# Editing a minibinder against a fungal BTB domain protein

The target is a BTB domain-containing protein from Sordariomyceta, possibly a single domain of it: MTNATVSQILDIVPDGDIILVVGPDKTKLRVKSMLLMAASKPFLAMLRLNWKEGHDMQQQNGPHEVSLPDDNATAMEIICAVIHFQNDKIPQTLPASDVLAVALAADKYDFLNAI

The starting design is a 94-residue minibinder: SDELDELIEESKELKEALKKNPKLRKKVEKALEEAEEEAGEEGEVDLDDYLPEAVIEVDQENNRLNGYIYMTKPGGEPVEVISISIVGRSALLN

This is the structural model for those sequences.
Amino acid sequence: MTNATVSQILDIVPDGDIILVVGPDKTKLRVKSMLLMAASKPFLAMLRLNWKEGHDMQQQNGPHEVSLPDDNATAMEIICAVIHFQNDKIPQTLPASDVLAVALAADKYDFLNAI
Amino acid sequence: SDELDELIEESKELKEALKKNPKLRKKVEKALEEAEEEAGEEGEVDLDDYLPEAVIEVDQENNRLNGYIYMTKPGGEPVEVISISIVGRSALLN
């Protein structure tokens, strides 16, 4: 749990513009904010507020980090893989607790409205 | 066996997660209560009587993930208790 061991970023897509920092282990996922905003009204609301003044993110060195400390990292990784068309990164089987975790995250962030 | 130990661990993990998520726990219990009523049984549902099984389906052509949790009581039919569908979208919106 040292800073050196948690600096690894999982690229959902390599050209992502934000980093999600998820759960107690601070798992870092590189993603495209536009795809999250298109798939999730809560992310749309969350991420547009970060740009309402217009300039602070552009002054930082590197992609903007978004902290999601109460979310399940495995669930978010799977959902983000789907949203970014990276379905080959999803395991073919999951334990029931992980499917439940995906369901909880999808409900929290309203990904199910994408039906 | 190792397979049985894995199923027991998965069942404990699911039940612990449901305790932390009362809305989903109620949804699971309602689905099981309805299945028991159709079988002519009465009484409170006890999640310890059931074994969970999870199934996922990835449709790469349509960029869709479907996930299901079934719970099965010995001698009974599997009951679908959770169903999700997540679809990737183009960035054309908003």

The site combines nonpolar helical residues of the target, including Val82, Ala96, Val99, Leu100 and Leu104, with polar Asn87 and loop residues such as Phe85 and Gln92 through Pro95. The binder covers it with two helices and three strands.

All structures and binding changes here are computed from modelled interfaces, not measured. Each round edits the baseline, the best design so far, and every edited residue belongs to the binder.

## Round 1: Gln60→Asp

Think of Gln60→Asp as a predicted upgrade to binding. In a binder loop, glutamine simply rests against target Asn87, whereas aspartate forms a hydrogen bond with it. A carboxylate is a good acceptor for an asparagine amide, which may explain the gain. Asp60 enters the baseline.

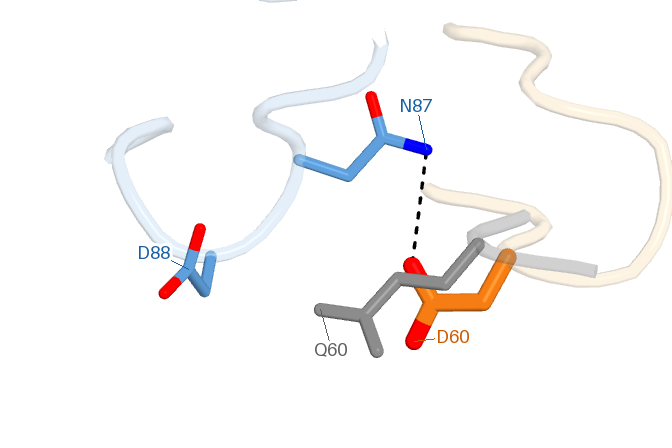
Gln60→Asp near target Asn87 and Asp88, with the old side chain gray, the new one orange and target residues blue. Each close-up shows one of several predicted models, with close polar atoms joined by dashes; the text goes by what most predictions agree on, which may be fewer bonds.

## Round 2: Ile56→Thr

The expectation is that Ile56→Thr leaves binding about unchanged. Isoleucine, on strand 1, lies against target Gln92, Thr93 and Leu94. Threonine keeps the Leu94 contact and hydrogen-bonds to the Gln92 backbone, so a polar gain plausibly offsets lost packing. The baseline keeps Ile56.

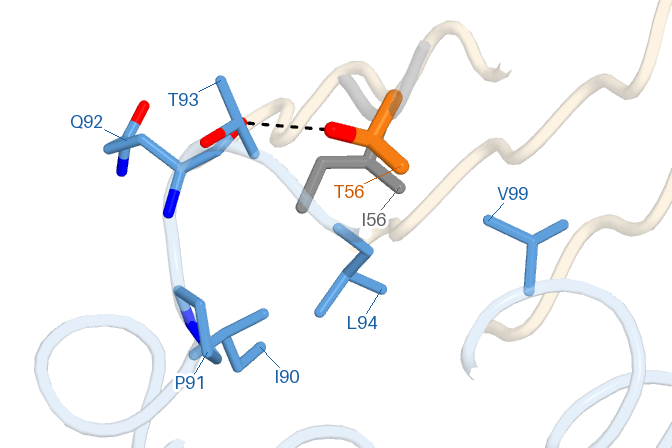
Ile56→Thr beside target Ile90 through Leu94 and Val99.

## Round 3: Leu18→Asn

Consider Leu18→Asn, which is predicted to hurt binding severely. Leucine, on helix 1, meets target Leu100, but with asparagine the complex has no reliable modelled arrangement. A polar amide is probably a poor substitute in this hydrophobic pairing. Leu18 stays.

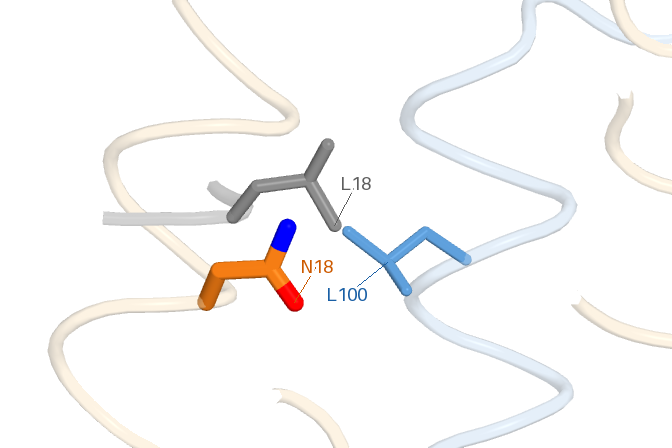
Leu18→Asn next to target Leu100.

## Round 4: Ser85→Ala

Compared with the baseline, Ser85→Ala is computed to bind about equally well. Serine, on strand 3, touches target Asn113 and shares a backbone-to-backbone hydrogen bond with it. Alanine loses the packing but retains the bond, which needs no side chain. The hydroxyl appears dispensable, though the baseline remains as it is.

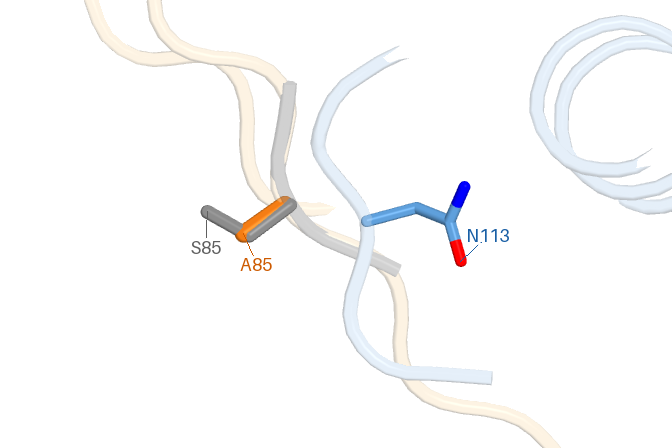
Ser85→Ala alongside target Asn113.

## Round 5: Leu18→Arg

With Leu18→Arg, the modelled association deteriorates sharply. No dependable placement of the binder emerges, so arginine's contacts are unknown. Its long chain ends in a charge, which presumably suits target Leu100 poorly compared with leucine's compact hydrocarbon. The edit is dropped.

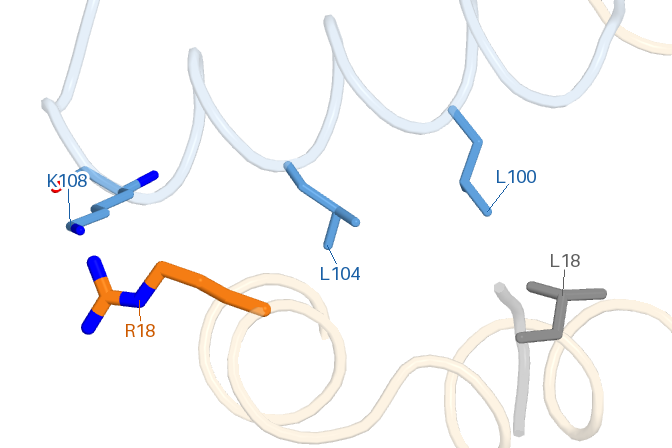
Leu18→Arg, laid onto the earlier design's pose, near target Leu100, Leu104 and Lys108.

## Round 6: Ile56→Leu, Ser85→Glu and Gly88→Ala

Think of Ile56→Leu, Ser85→Glu and Gly88→Ala together as a large downgrade in predicted binding. In the baseline, Ile56 lies along target Gln92 through Leu94, Ser85 pairs with target Asn113, and loop residue Gly88 grazes target Val82, Ile83 and Phe85. The variant's position on the target is uncertain. Altered branching, added charge or lost glycine flexibility could each be responsible, and none of the edits is kept.

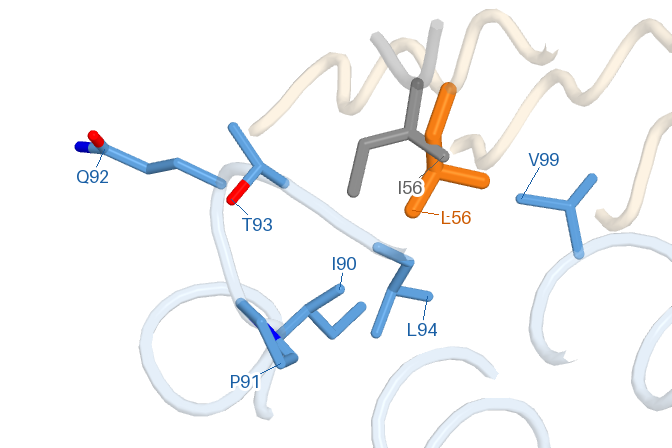
Ile56→Leu beside target Ile90 through Leu94 and Val99.

## Round 7: Leu65→Ala, Gly88→Ser and Arg89→Asp

The expectation is that Leu65→Ala, Gly88→Ser and Arg89→Asp weaken binding greatly. Beforehand, Leu65 on strand 2 touches target Val82, Gly88 skims the same region, and Arg89 leans on target Leu112. Afterward, no trustworthy complex is found. The set shrinks a hydrophobic side chain, replaces a glycine and reverses a charge, and these effects cannot be separated. The baseline stands.

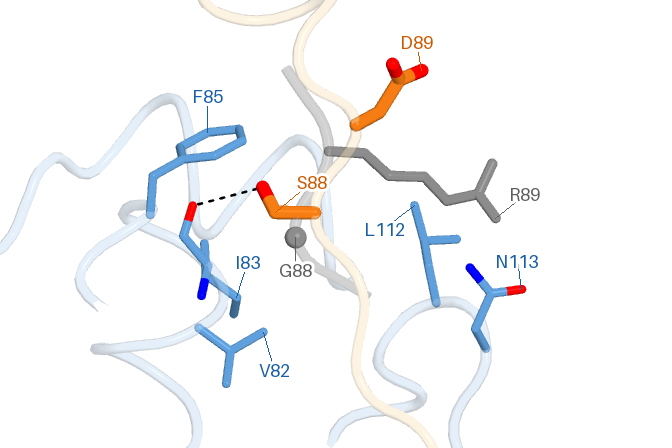
Gly88→Ser and Arg89→Asp near target Val82, Ile83, Phe85, Leu112 and Asn113.

## Round 8: Glu10→Thr

Consider Glu10→Thr, which hurts binding in the model. Glutamate, on helix 1, only brushes target Pro95. Threonine settles against target Ala96 and Ser97, and binder Glu13 gains a hydrogen bond to that serine. These contacts do not explain the loss, although threonine's weaker preference for helices may contribute. Glu10 is retained.

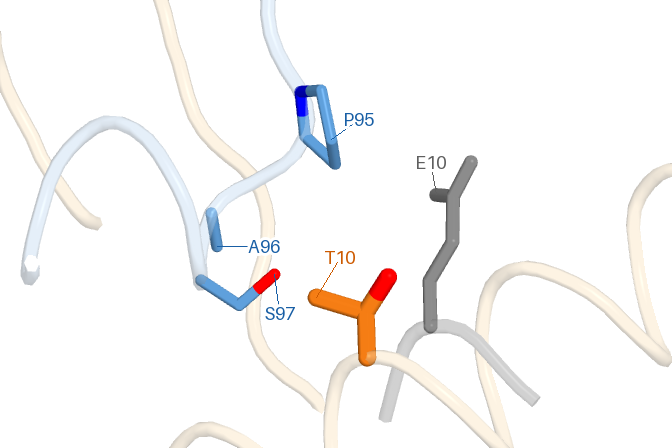
Glu10→Thr near target Pro95, Ala96 and Ser97.

## Round 9: Leu92→Gln

Against the baseline, Leu92→Gln is computed to be roughly equivalent. This loop leucine touches target Ala38, while glutamine finds no lasting partner. Contacts appear elsewhere, including binder Ile84 against target Ala114, so the lost one may be minor or compensated. The edit is not adopted.

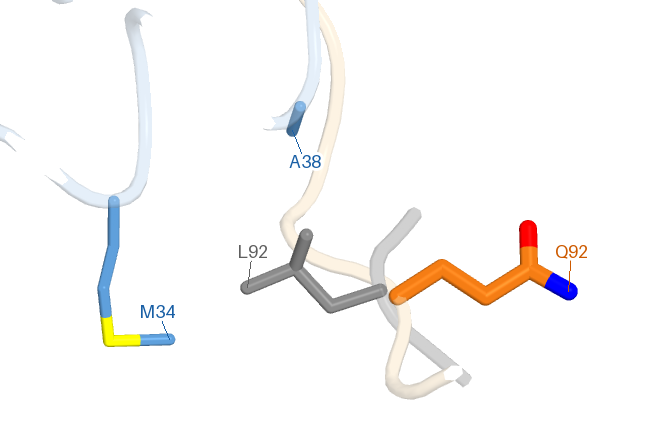
Leu92→Gln near target Met34 and Ala38.

## Round 10: Glu10→Tyr, Leu14→Met and Ile56→Val

With Glu10→Tyr, Leu14→Met and Ile56→Val, the predicted association falls off steeply. The original residues reach target Pro95, the Ala96 and Leu100 patch, and the Gln92 loop, respectively. The variant cannot be placed with confidence. Reshaping these neighboring contacts at once may spoil the fit, but no single edit can be blamed. All three are discarded.

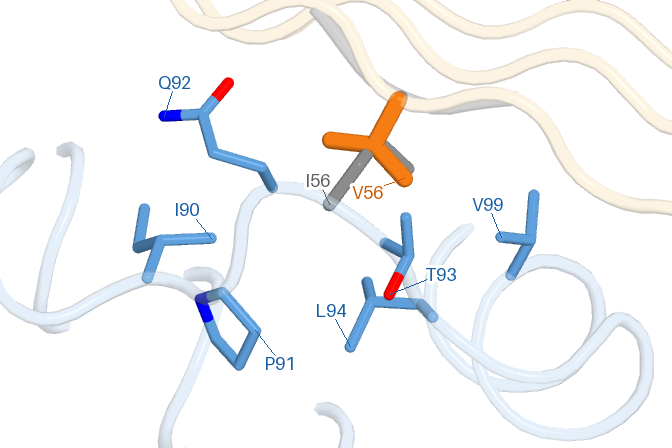
Ile56→Val beside target Ile90 through Leu94 and Val99.

## Round 11: Leu18→Gln

Think of Leu18→Gln as a downgrade to modelled binding. Glutamine gives up leucine's contact with target Leu100 and makes no stable replacement, although binder Ile86 picks up target Ala106. The loss is milder than with asparagine or arginine, yet all three suggest that this position needs a nonpolar side chain. Leu18 remains.

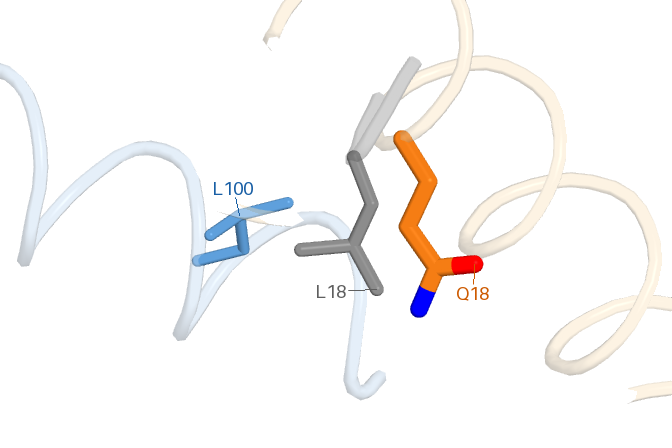
Leu18→Gln next to target Leu100.

## Round 12: Asn21→Arg, Asn63→Ser and Ile69→Val

The expectation is that Asn21→Arg, Asn63→Ser and Ile69→Val weaken binding. Loop residue 21 still meets target Leu104. On strand 2, serine preserves asparagine's packing on target Phe85 and its hydrogen bonds to target Asn87 and the Val82 backbone. Val69, on the same strand, keeps target Ala96 and Val99 but no longer reaches Leu100. That gap is the visible change, though it need not be the cause. The baseline is unchanged.

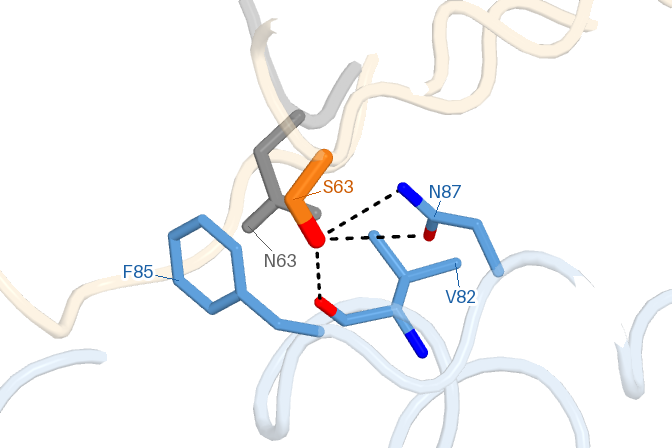
Asn63→Ser among target Val82, Phe85 and Asn87.

## Round 13: Asn63→Gln

Consider Asn63→Gln, which is predicted to hurt binding. Glutamine maintains the contacts with target Phe85 and Asn87 but loses the hydrogen bond to the target Val82 backbone. Since both asparagine and serine make that bond, the longer side chain probably overshoots it. Asn63 stays.

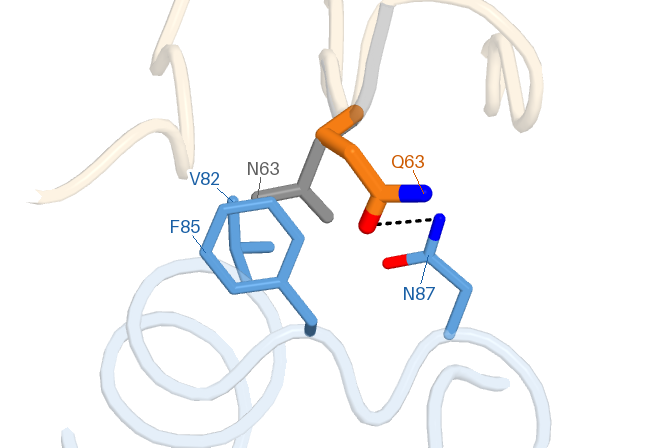
Asn63→Gln among target Val82, Phe85 and Asn87.

## Round 14: Leu14→Phe

Compared with the baseline, Leu14→Phe is computed to bind better. Leucine, on helix 1, covers target Ala96 and Leu100, and phenylalanine extends this coverage to Ser97. Binder Glu10, Pro52 and Ile86 also gain contacts with target Pro95, Ala96 and Ala106, respectively. The broad ring likely fills the space over the small target side chains more completely. Phe14 joins Asp60 in the baseline.

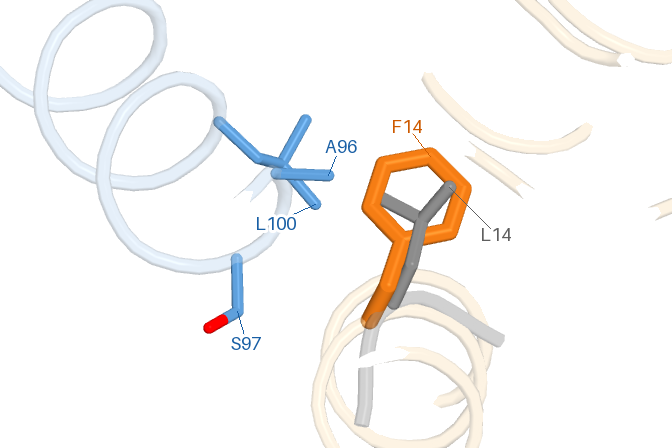
Leu14→Phe against target Ala96, Ser97 and Leu100.

## Round 15: Ser90→Pro

With Ser90→Pro, the modelled association seems to hold. This loop serine has only glancing contact with target Leu35, Ala38 and Phe85, whereas proline sits against Ala38. Meanwhile, binder Asn63 loses its hydrogen bond to target Asn87, and binder Arg89 leaves target Leu112. The changes may cancel, and Ser90 is retained.

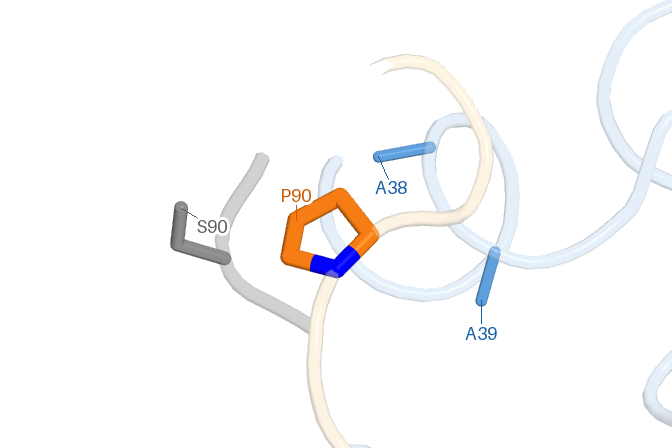
Ser90→Pro near target Ala38 and Ala39, with the old binder laid onto the new pose.

## Round 16: Leu24→Arg, Lys27→Arg and Ile69→Val

Think of Leu24→Arg, Lys27→Arg and Ile69→Val as a combined upgrade to predicted binding. On helix 2, Arg24 preserves leucine's packing on target Leu100 and Leu104 and adds a salt bridge to target Asp107. Neither lysine nor arginine at position 27 holds a target contact. Val69 exchanges target Leu100 for Ala96 while keeping Val99, and binder Ile82 now reaches that leucine. Some packing elsewhere is lost.

Arginine suits a hydrophobic edge, where its stem can lie on leucines while its tip reaches an acid. This is a plausible source of the gain, but no edit is tested alone, and Val69 also appears in the unfavorable set of round 12. All three edits are carried forward.

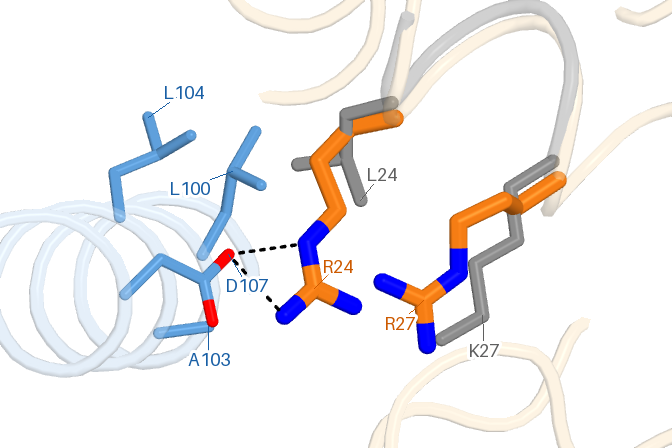
Leu24→Arg and Lys27→Arg near target Leu100, Ala103, Leu104 and Asp107.

## The final design

The best design overall carries Leu14→Phe, Leu24→Arg, Lys27→Arg, Gln60→Asp and Ile69→Val: SDELDELIEESKEFKEALKKNPKRRKRVEKALEEAEEEAGEEGEVDLDDYLPEAVIEVDDENNRLNGYVYMTKPGGEPVEVISISIVGRSALLN

It is predicted to bind far better than the starting design, with a confidently modelled interface. The hydrogen bonds seen earlier from Asp60 and Asn63 are not evident in this last model, so those details are less secure.

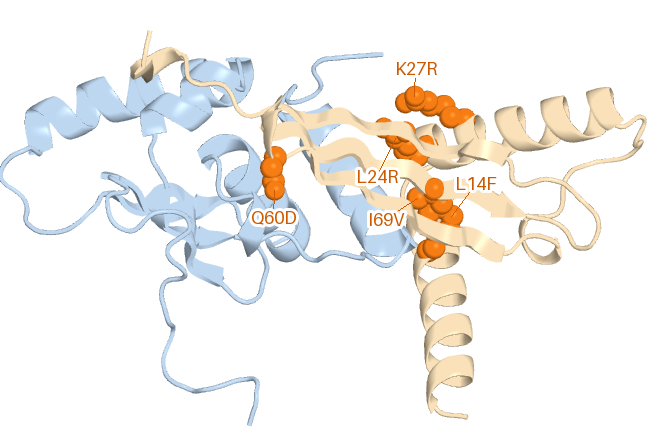
The final complex, with the target pale blue, the binder pale orange and side chains that differ from the start as orange spheres.

## What this target wants from a binder

The predictions favor hydrophobic cover for the target helix bearing Ala96, Leu100 and Leu104, with an aromatic ring at binder position 14 and leucine at 18. At the edge of this patch, they favor a design whose Arg24 packs on the leucines and pairs with target Asp107.

On the binder's strands, Ile56 follows the target's Gln92 loop, although threonine serves about as well. Binder Leu65, Val69, Ile84 and Ile86 supply further nonpolar packing, but their individual contributions are untested. Near target Asn87, short polar side chains are preferred: aspartate at binder position 60 and asparagine at 63. Binder positions 85, 90 and 92 tolerate the single edits tried.

The predictions argue against polar or charged residues at binder position 18, glutamine at 63 and threonine at 10. Replacing binder Gly88 also calls for caution, since both sets that do so fare very poorly, though neither isolates it.